# Designing a minibinder against a conserved domain protein from Cyanophyceae

Target sequence: MDVQLRILAMLNCGYRNERSHLVILCCSVEEGVVLERVIFPFELLTFLAPPGAEVLIYGPSGDEPILLETVAASSLRLGLDTEDDHPLLPASMAAMLQDFRHRYSREPTAENRHRLTQLERRLRHGLSA

Starting binder sequence: MRVASMREYRAGGRTVLDAEAVGPARNGVDAARVQAVRLPDAIIYNVRFFNTRTGRLVYREQYRESNPDVMLSKDDVRYLVRFNARFV

Co-folded model of the target and the binder:
């Protein structure tokens, strides 16, 4: 399946919203936005990003979002010092989808459903845009 | 869409947030409801979008906040509604 080859190019990233208000994370490449996610106050978001992606963090400001932060996705990589900094196998999207489905089947919470739904949406949208 | 009302209250021994937003959006949607319940280990937010002329639920989304002590403000709720309205 071609999805695994595209997943093999992805970085496993983390961003912690250290603010007391909601932020929107927007991960984009030259072709456009590949990921948009809400991050609740003080929460950590983990996500897959293409190596050249740029991550923009927006906050609320009156009627329009305000850009709070711009960082390279590569600077948000998780587990850089671990032996499992080998995202090709354990962090592949196929493996992540299997893991998320397992977590949801064993613990069918709203959070686990949300995580699964978001991953499935990314697979359907792909990086083909 | 704009937040037209937002209330926090207690029900069944739990803190509940209940907010309504109004205004036009895609696919005939003209209203949204954000309802949250504080649990011992989380807050669960349900966001629902309606066409009030037909009474139909057009889009829904759910979020879990793992910090039960941090409830969204009115500004946060407005932002959450506007973000989700893009996917209606």
């Amino acid at each position: 399946m071609d999805v695994q080859l595209r997943i093999l190019a992805m970085l496993n990233c983390g961003y912690r919203n250290e603010r007391s208000h909601l932020v929107i994370l927007c991960c984009s490449v030259e072709e456009g936005v590949v990921l948009e996610r809400v991050i609740f106050p003080f929460e950590l978001l983990t996500f897959l990003a293409p190596p050249g992606a740029e991550v923009l963090i927006y906050g609320p400001s009156g009627d329009e979002p305000i850009l709070l932060e711009t960082v390279a996705a590569s600077s948000l990589r998780l587990g850089l010092d671990t032996e499992d900094d080998h995202p090709l196998l354990p962090a592949s999207m196929a493996a992540m989808l299997q893991d998320f489905r397992h977590r949801y089947s064993r613990e069918p919470t709203a959070e686990n459903r949300h995580r699964l739904t978001q991953l499935e949406r990314r697979l359907r949208h792909g990086l083909s845009a | 869409m704009r937040v037209a009302s937002m209330r926090e209250y207690r029900a069944g021994g739990r803190t509940v947030l209940d907010a309504e937003a109004v205004g036009p959006a895609r696919n005939g949607v003209d209203a949204a409801r954000v309802q949250a319940v504080r649990l011992p280990d989380a807050i669960i937010y349900n966001v629902r979008f309606f066409n009030t002329r037909t009474g139909r639920l057009v889009y829904r989304e759910q979020y879990r906040e793992s910090n039960p002590d941090v409830m969204l403000s009115k500004d946060d709720v407005r932002y959450l509604v506007r973000f989700n309205a893009r996917f209606v």

All structures and binding outcomes here are computed predictions, not measurements.

## 1. Asparagine in place of Leu72

Problem: The binder's loop residue Leu72 rests against the target's Leu22, Phe40 and Pro41. Does asparagine here improve predicted binding?

Solution: No, predicted binding worsens, so the starting design remains the parent sequence, the best so far. The variant has no reliable placement on the target, perhaps because a polar amide suits this hydrophobic patch poorly.

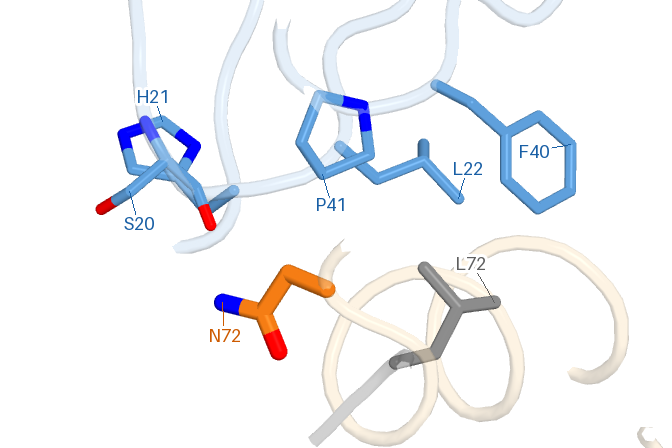
Asparagine (orange) in place of Leu72 (gray), overlaid on the parent's pose, with target Leu22, Phe40 and Pro41 (blue). In every panel, a dashed line is a polar contact in that particular model; the text goes by what most predictions agree on, which may be fewer bonds.

## 2. Glutamate in place of Asp76

Problem: Asp76, in the binder's first helix, touches target His21 and Leu22 and hydrogen-bonds to the latter's backbone. What would you expect glutamate to do to binding?

Solution: Probably weaken it. No dependable bound structure emerges, but the extra methylene may push the carboxylate out of hydrogen-bonding position.

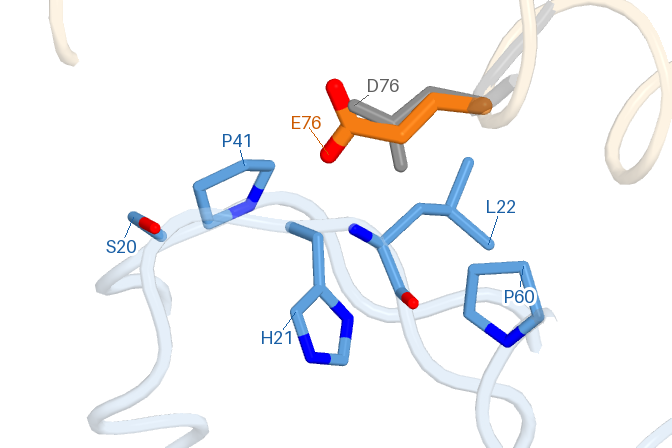
Glutamate in place of Asp76, overlaid near target His21 and Leu22.

## 3. Isoleucine in place of Gln62

Problem: Gln62, on the binder's fifth strand, has no persistent target contact. Judge the isoleucine variant: does predicted binding drop?

Solution: Yes, it drops. The modelled placement is uncertain, and the contacts offer no explanation.

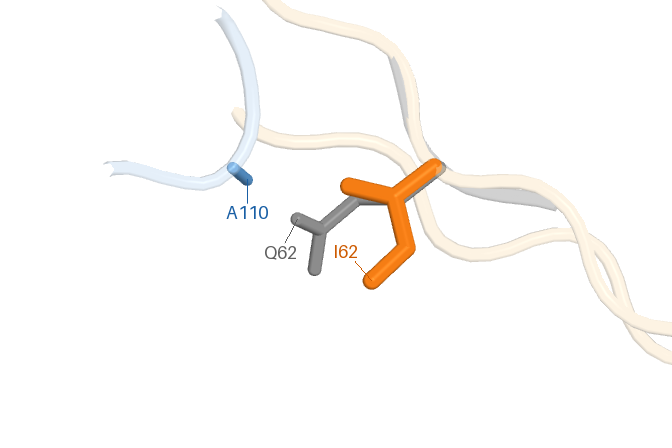
Isoleucine in place of Gln62, overlaid near target Ala110.

## 4. Isoleucine in place of Val70

Problem: The binder's loop residue Val70 sits against target Pro41 and Phe42. Does isoleucine improve predicted binding?

Solution: No, the prediction is worse. The variant cannot be placed with confidence; possibly this spot lacks room for another carbon.

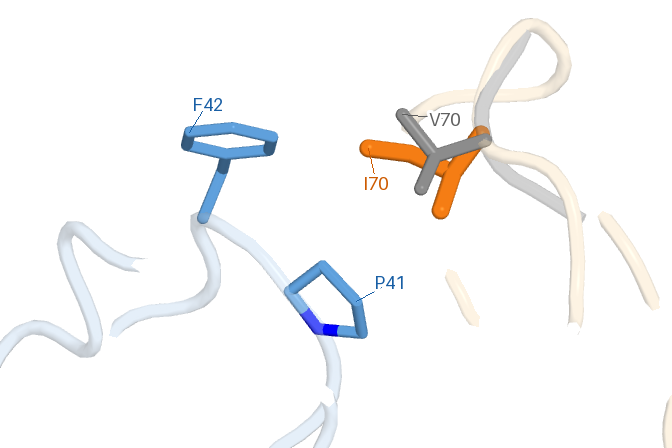
Isoleucine in place of Val70, overlaid near target Pro41 and Phe42.

## 5. Phenylalanine in place of Leu72

Problem: Binder Leu72 reaches from its loop to target Leu22, Phe40 and Pro41. How would you expect phenylalanine to affect binding?

Solution: It probably weakens it, and the binder's position is unresolved. Since asparagine also loses, leucine's shape may matter alongside its hydrophobicity.

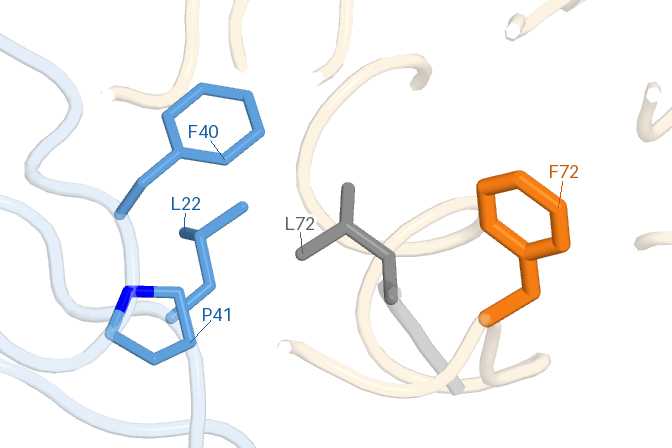
Phenylalanine in place of Leu72, overlaid near target Leu22, Phe40 and Pro41.

## 6. Methionine in place of Val70

Problem: Consider methionine in place of binder Val70, the loop contact with target Pro41 and Phe42. Does predicted binding drop?

Solution: Yes, it falls, with no trustworthy bound arrangement. Both larger hydrophobic replacements lose, suggesting that compact valine fits better.

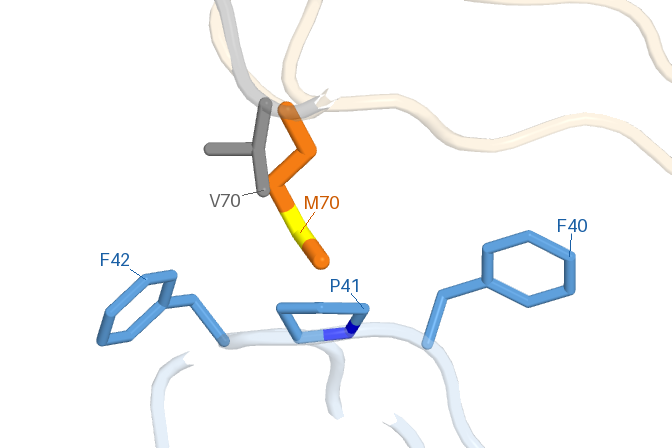
Methionine in place of Val70, overlaid near target Phe40, Pro41 and Phe42.

## 7. Alanine in place of Glu65

Problem: Glu65, on the binder's fifth strand, lies against target Phe40 and Glu43. Does alanine improve predicted binding?

Solution: Yes, greatly, and this variant becomes the parent sequence. The binder shifts, and Ala65 keeps the Phe40 contact but no longer touches Glu43. The gain likely comes from removing repulsion between neighboring negative charges.

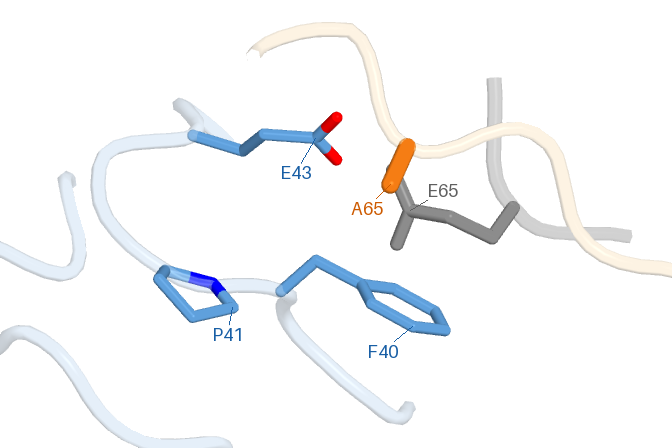
Alanine in place of Glu65, with target Phe40, Pro41 and Glu43.

## 8. Methionine in place of Asp76

Problem: The binder's helical Asp76 touches target His21 and hydrogen-bonds to the backbone of target Leu22. What would you expect methionine to do to binding?

Solution: Probably weaken it severely. Met76 meets target Leu22, Phe40 and Pro41, but the hydrogen bond disappears and binder Leu72 loses Pro41. The new packing apparently cannot replace that polar anchor.

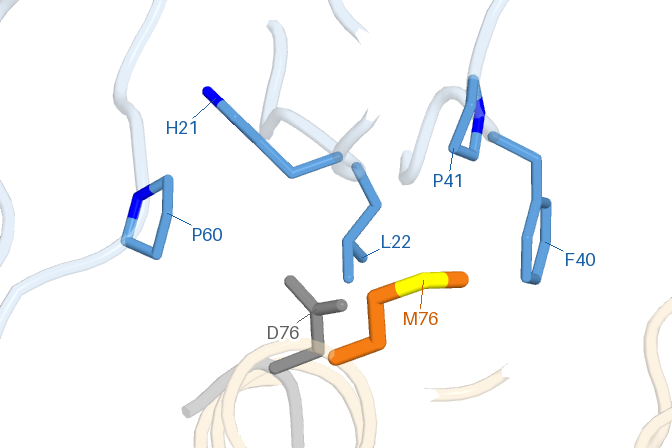
Methionine in place of Asp76, with target His21, Leu22, Phe40 and Pro41.

## 9. Aspartate in place of Tyr79

Problem: Tyr79, on the binder's helix, contacts target Leu22, Ile24, Tyr58, Gly59, Pro60 and Pro65. Judge the aspartate variant: does predicted binding drop?

Solution: Yes, steeply. The binder sits differently, with Asp79 forming a salt bridge to target Arg115. Burying a charge in the original, largely nonpolar site is probably too costly.

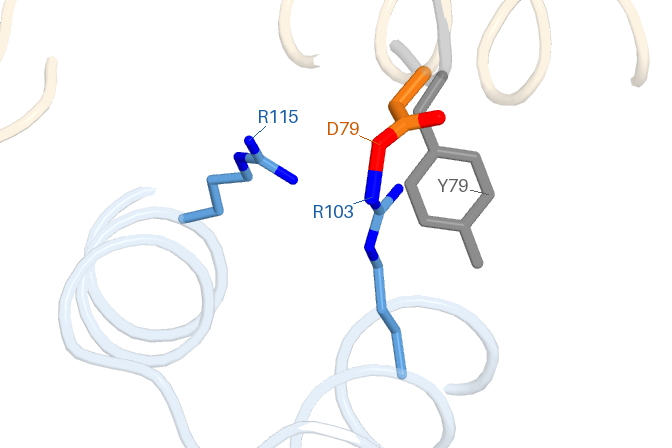
Aspartate in place of Tyr79, with target Arg103 and Arg115 and the parent overlaid on the variant's pose.

## 10. Leucine in place of Asp75

Problem: The binder's helical Asp75 only grazes target Pro60. Does leucine improve predicted binding?

Solution: No, the prediction is far worse. Leu75 settles against Pro60, and binder Arg82 gains a salt bridge to target Glu64. However, the binder shifts: its Ser66 loses a hydrogen bond to target Glu43, while its Val70 and Leu72 leave target Phe42 and Leu22, respectively. These losses seem to outweigh the gains.

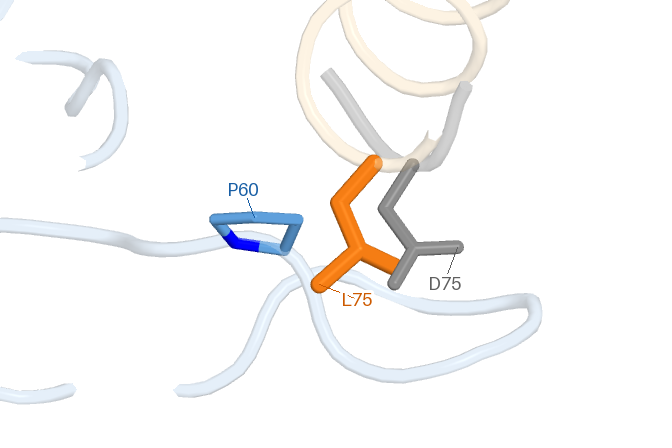
Leucine in place of Asp75, with target Pro60.

## 11. Phenylalanine in place of Tyr63

Problem: Tyr63, on the binder's fifth strand, leans on target Val38 and Phe40. What effect on binding, if any, would you expect from phenylalanine?

Solution: Probably a weakening. Phe63 keeps both contacts, so they do not explain why the hydroxyl appears useful.

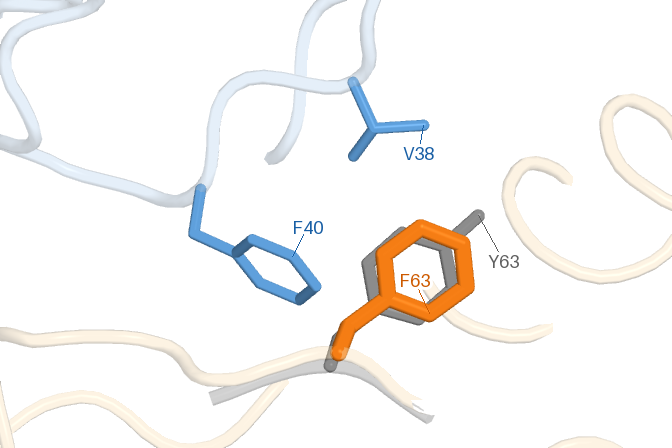
Phenylalanine in place of Tyr63, with target Val38 and Phe40.

## 12. Tyrosine in place of Asp76

Problem: Consider tyrosine in place of Asp76, which links the binder's helix to target His21 and Leu22. Does predicted binding drop?

Solution: Yes, it drops. The binder adopts another orientation, where Tyr76 has no lasting target contact. All three swaps here suggest a need for a short hydrogen-bond acceptor.

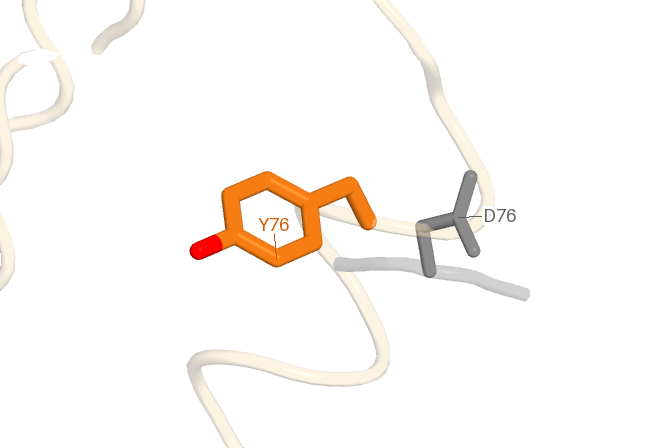
Tyrosine in place of Asp76, with the parent overlaid and no target residue near enough to draw.

## 13. Asparagine in place of Ser66

Problem: The binder's loop residue Ser66 hydrogen-bonds to target Glu43 through both backbone and side chain. Does asparagine improve predicted binding?

Solution: No, it is roughly neutral and is not kept. Asn66 touches Glu43 and retains the backbone bond. A new backbone bond from binder Asn67 to Glu43 may offset the lost side-chain bond.

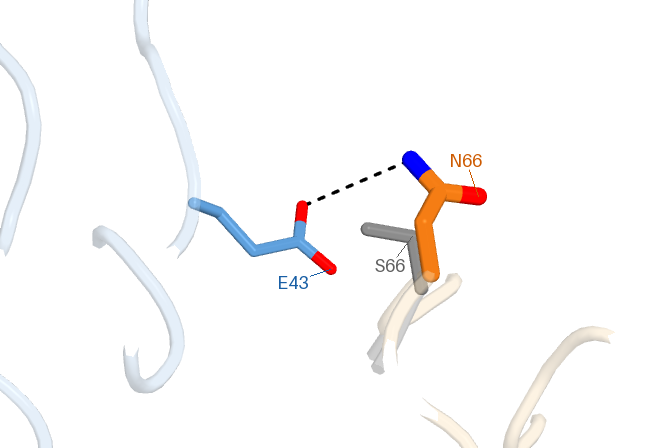
Asparagine in place of Ser66, with target Glu43.

## 14. Phenylalanine in place of Tyr59

Problem: Tyr59, on the binder's fifth strand, makes no consistent target contact. What would you expect phenylalanine to do to binding?

Solution: Probably nothing, and the parent sequence stands. The binder shifts, but Phe59 also lacks a regular partner, so the hydroxyl seems dispensable.

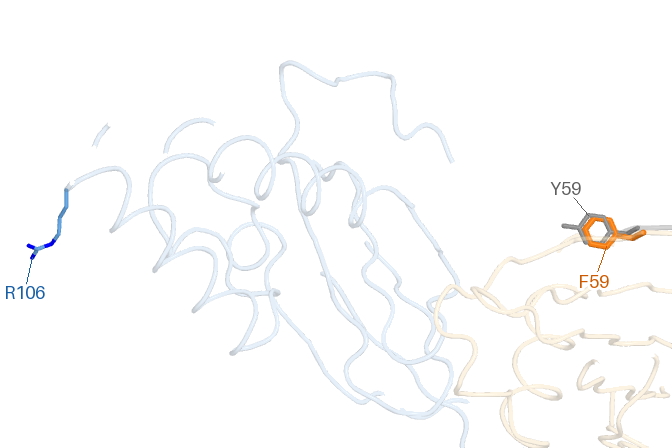
Phenylalanine in place of Tyr59, with target Arg106.

## 15. Tyrosine in place of Arg86

Problem: The binder's helical Arg86 forms a salt bridge with target Glu36. Judge the tyrosine variant: does predicted binding drop?

Solution: Yes, sharply. The binder moves, and Tyr86 finds no stable contact. The charge pair probably secures this end of the helix, which a neutral ring cannot do.

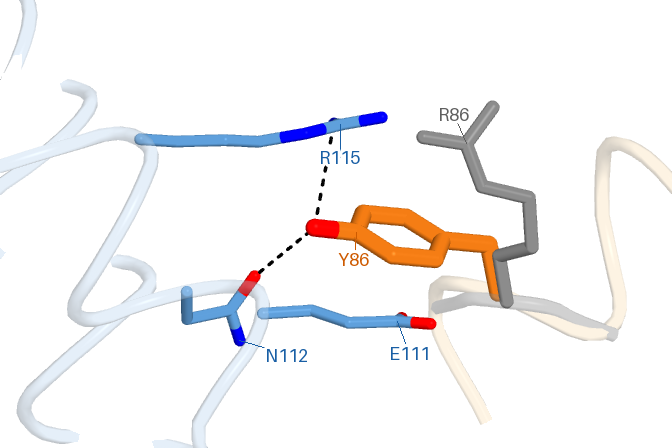
Tyrosine in place of Arg86, with target Glu111, Asn112 and Arg115 and the parent overlaid.

## 16. Leucine in place of Tyr79

Problem: The binder's helical Tyr79 nestles among target Leu22, Ile24, Tyr58, Gly59, Pro60 and Pro65. Does leucine improve predicted binding?

Solution: Yes, and the swap joins Ala65 in the parent sequence. Leu79 keeps all those contacts except Tyr58. The binder shifts, bringing its Arg78, Arg82 and Phe83 against target Gly62, Pro65 and Arg37, respectively. A smaller side chain that, unlike aspartate, is hydrophobic may let the helix seat more snugly.

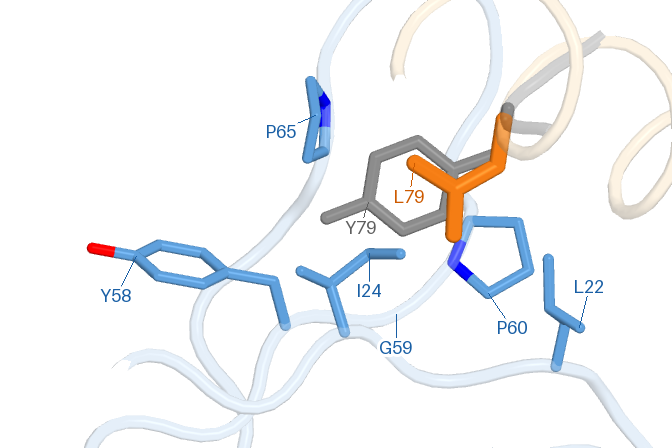
Leucine in place of Tyr79, with target Leu22, Ile24, Pro60 and Pro65 and the parent overlaid.

## 17. Lysine in place of Arg78

Problem: The binder's helical Arg78 touches target Gly62 and hydrogen-bonds to its backbone. How would you expect lysine to change binding?

Solution: Probably hardly at all, so arginine stays. Lys78 loses the packing but preserves the hydrogen bond, suggesting that either long donor serves.

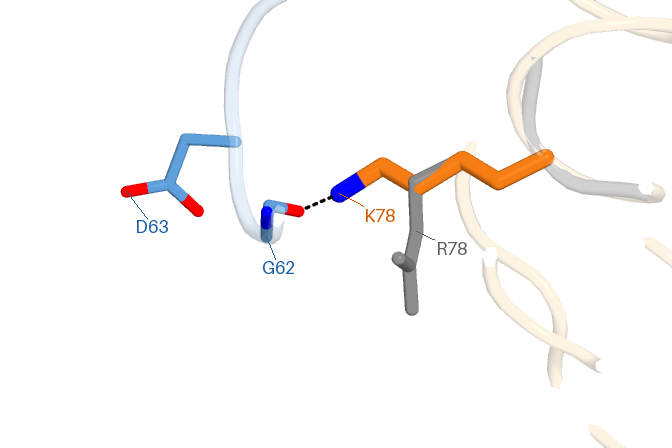
Lysine in place of Arg78, with target Gly62 and Asp63 and the parent overlaid.

## 18. Aspartate in place of Pro40

Problem: The binder's loop residue Pro40 has no sustained target contact. Judge the aspartate variant: does predicted binding drop?

Solution: No, it holds steady, and the parent sequence is unchanged. Although the binder shifts, Asp40 likewise stays clear of the target, which probably explains the tolerance.

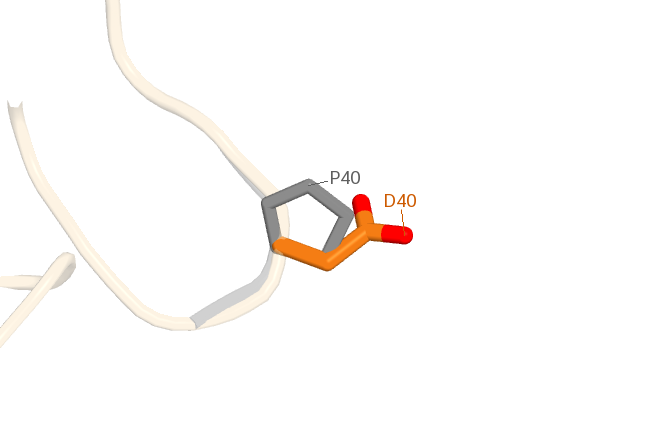
Aspartate in place of Pro40, with the parent overlaid and no target residue near enough to draw.

## 19. Leucine in place of Phe83

Problem: The binder's helical Phe83 covers target Ile24, Glu36, Arg37 and Val38. Does leucine improve predicted binding?

Solution: No, the prediction worsens. Leu83 loses Arg37 while keeping the rest, so the broader ring probably fills this surface better.

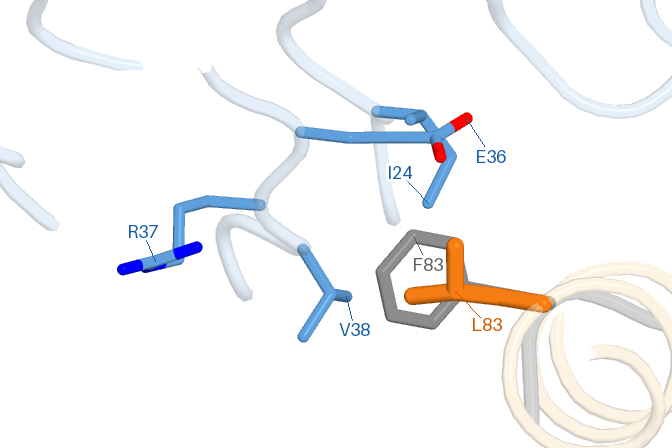
Leucine in place of Phe83, with target Ile24, Glu36, Arg37 and Val38.

## What the target wants from a binder

The best design carries alanine in place of Glu65 and leucine in place of Tyr79. It is predicted to bind far better than the start, with a confidently modelled interface.

Final binder sequence: MRVASMREYRAGGRTVLDAEAVGPARNGVDAARVQAVRLPDAIIYNVRFFNTRTGRLVYREQYRASNPDVMLSKDDVRLLVRFNARFV

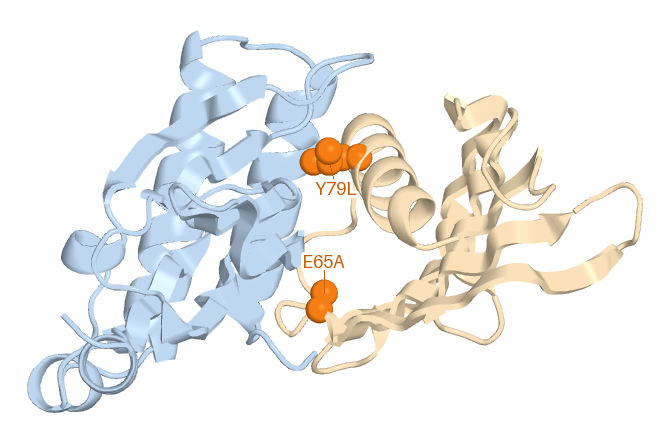
The final complex, with the target pale blue, the binder pale orange, and binder Ala65 and Leu79 as orange spheres.

The predictions favor closely fitted nonpolar packing. The binder's Tyr45, Tyr63, Ala65, Val70 and Leu72 cover the target's Val38 and Phe40 to Phe42, while its Leu79, Leu80 and Phe83 cover the surface around target Leu22 and Ile24. Among the residues compared, the preferences are tyrosine at binder position 63, small neutral alanine at 65, compact valine at 70, leucine at 72 and 79, and an aromatic ring at 83.

Around this core, the predictions favor polar anchors: short binder Asp76 for the backbone of target Leu22, and positive binder Arg86 for target Glu36. Binder position 66 accepts serine or asparagine beside target Glu43, and position 78 accepts arginine or lysine beside target Gly62. The final model also pairs binder Asp69 and Arg82 with target Arg122 and Glu64, though no swap tests those positions.

On the binder, the predictions argue against a negative charge at 65 or 79, extra bulk at 70, 72 or 76, a polar amide at 72, leucine at 75, and giving up the salt bridge at 86.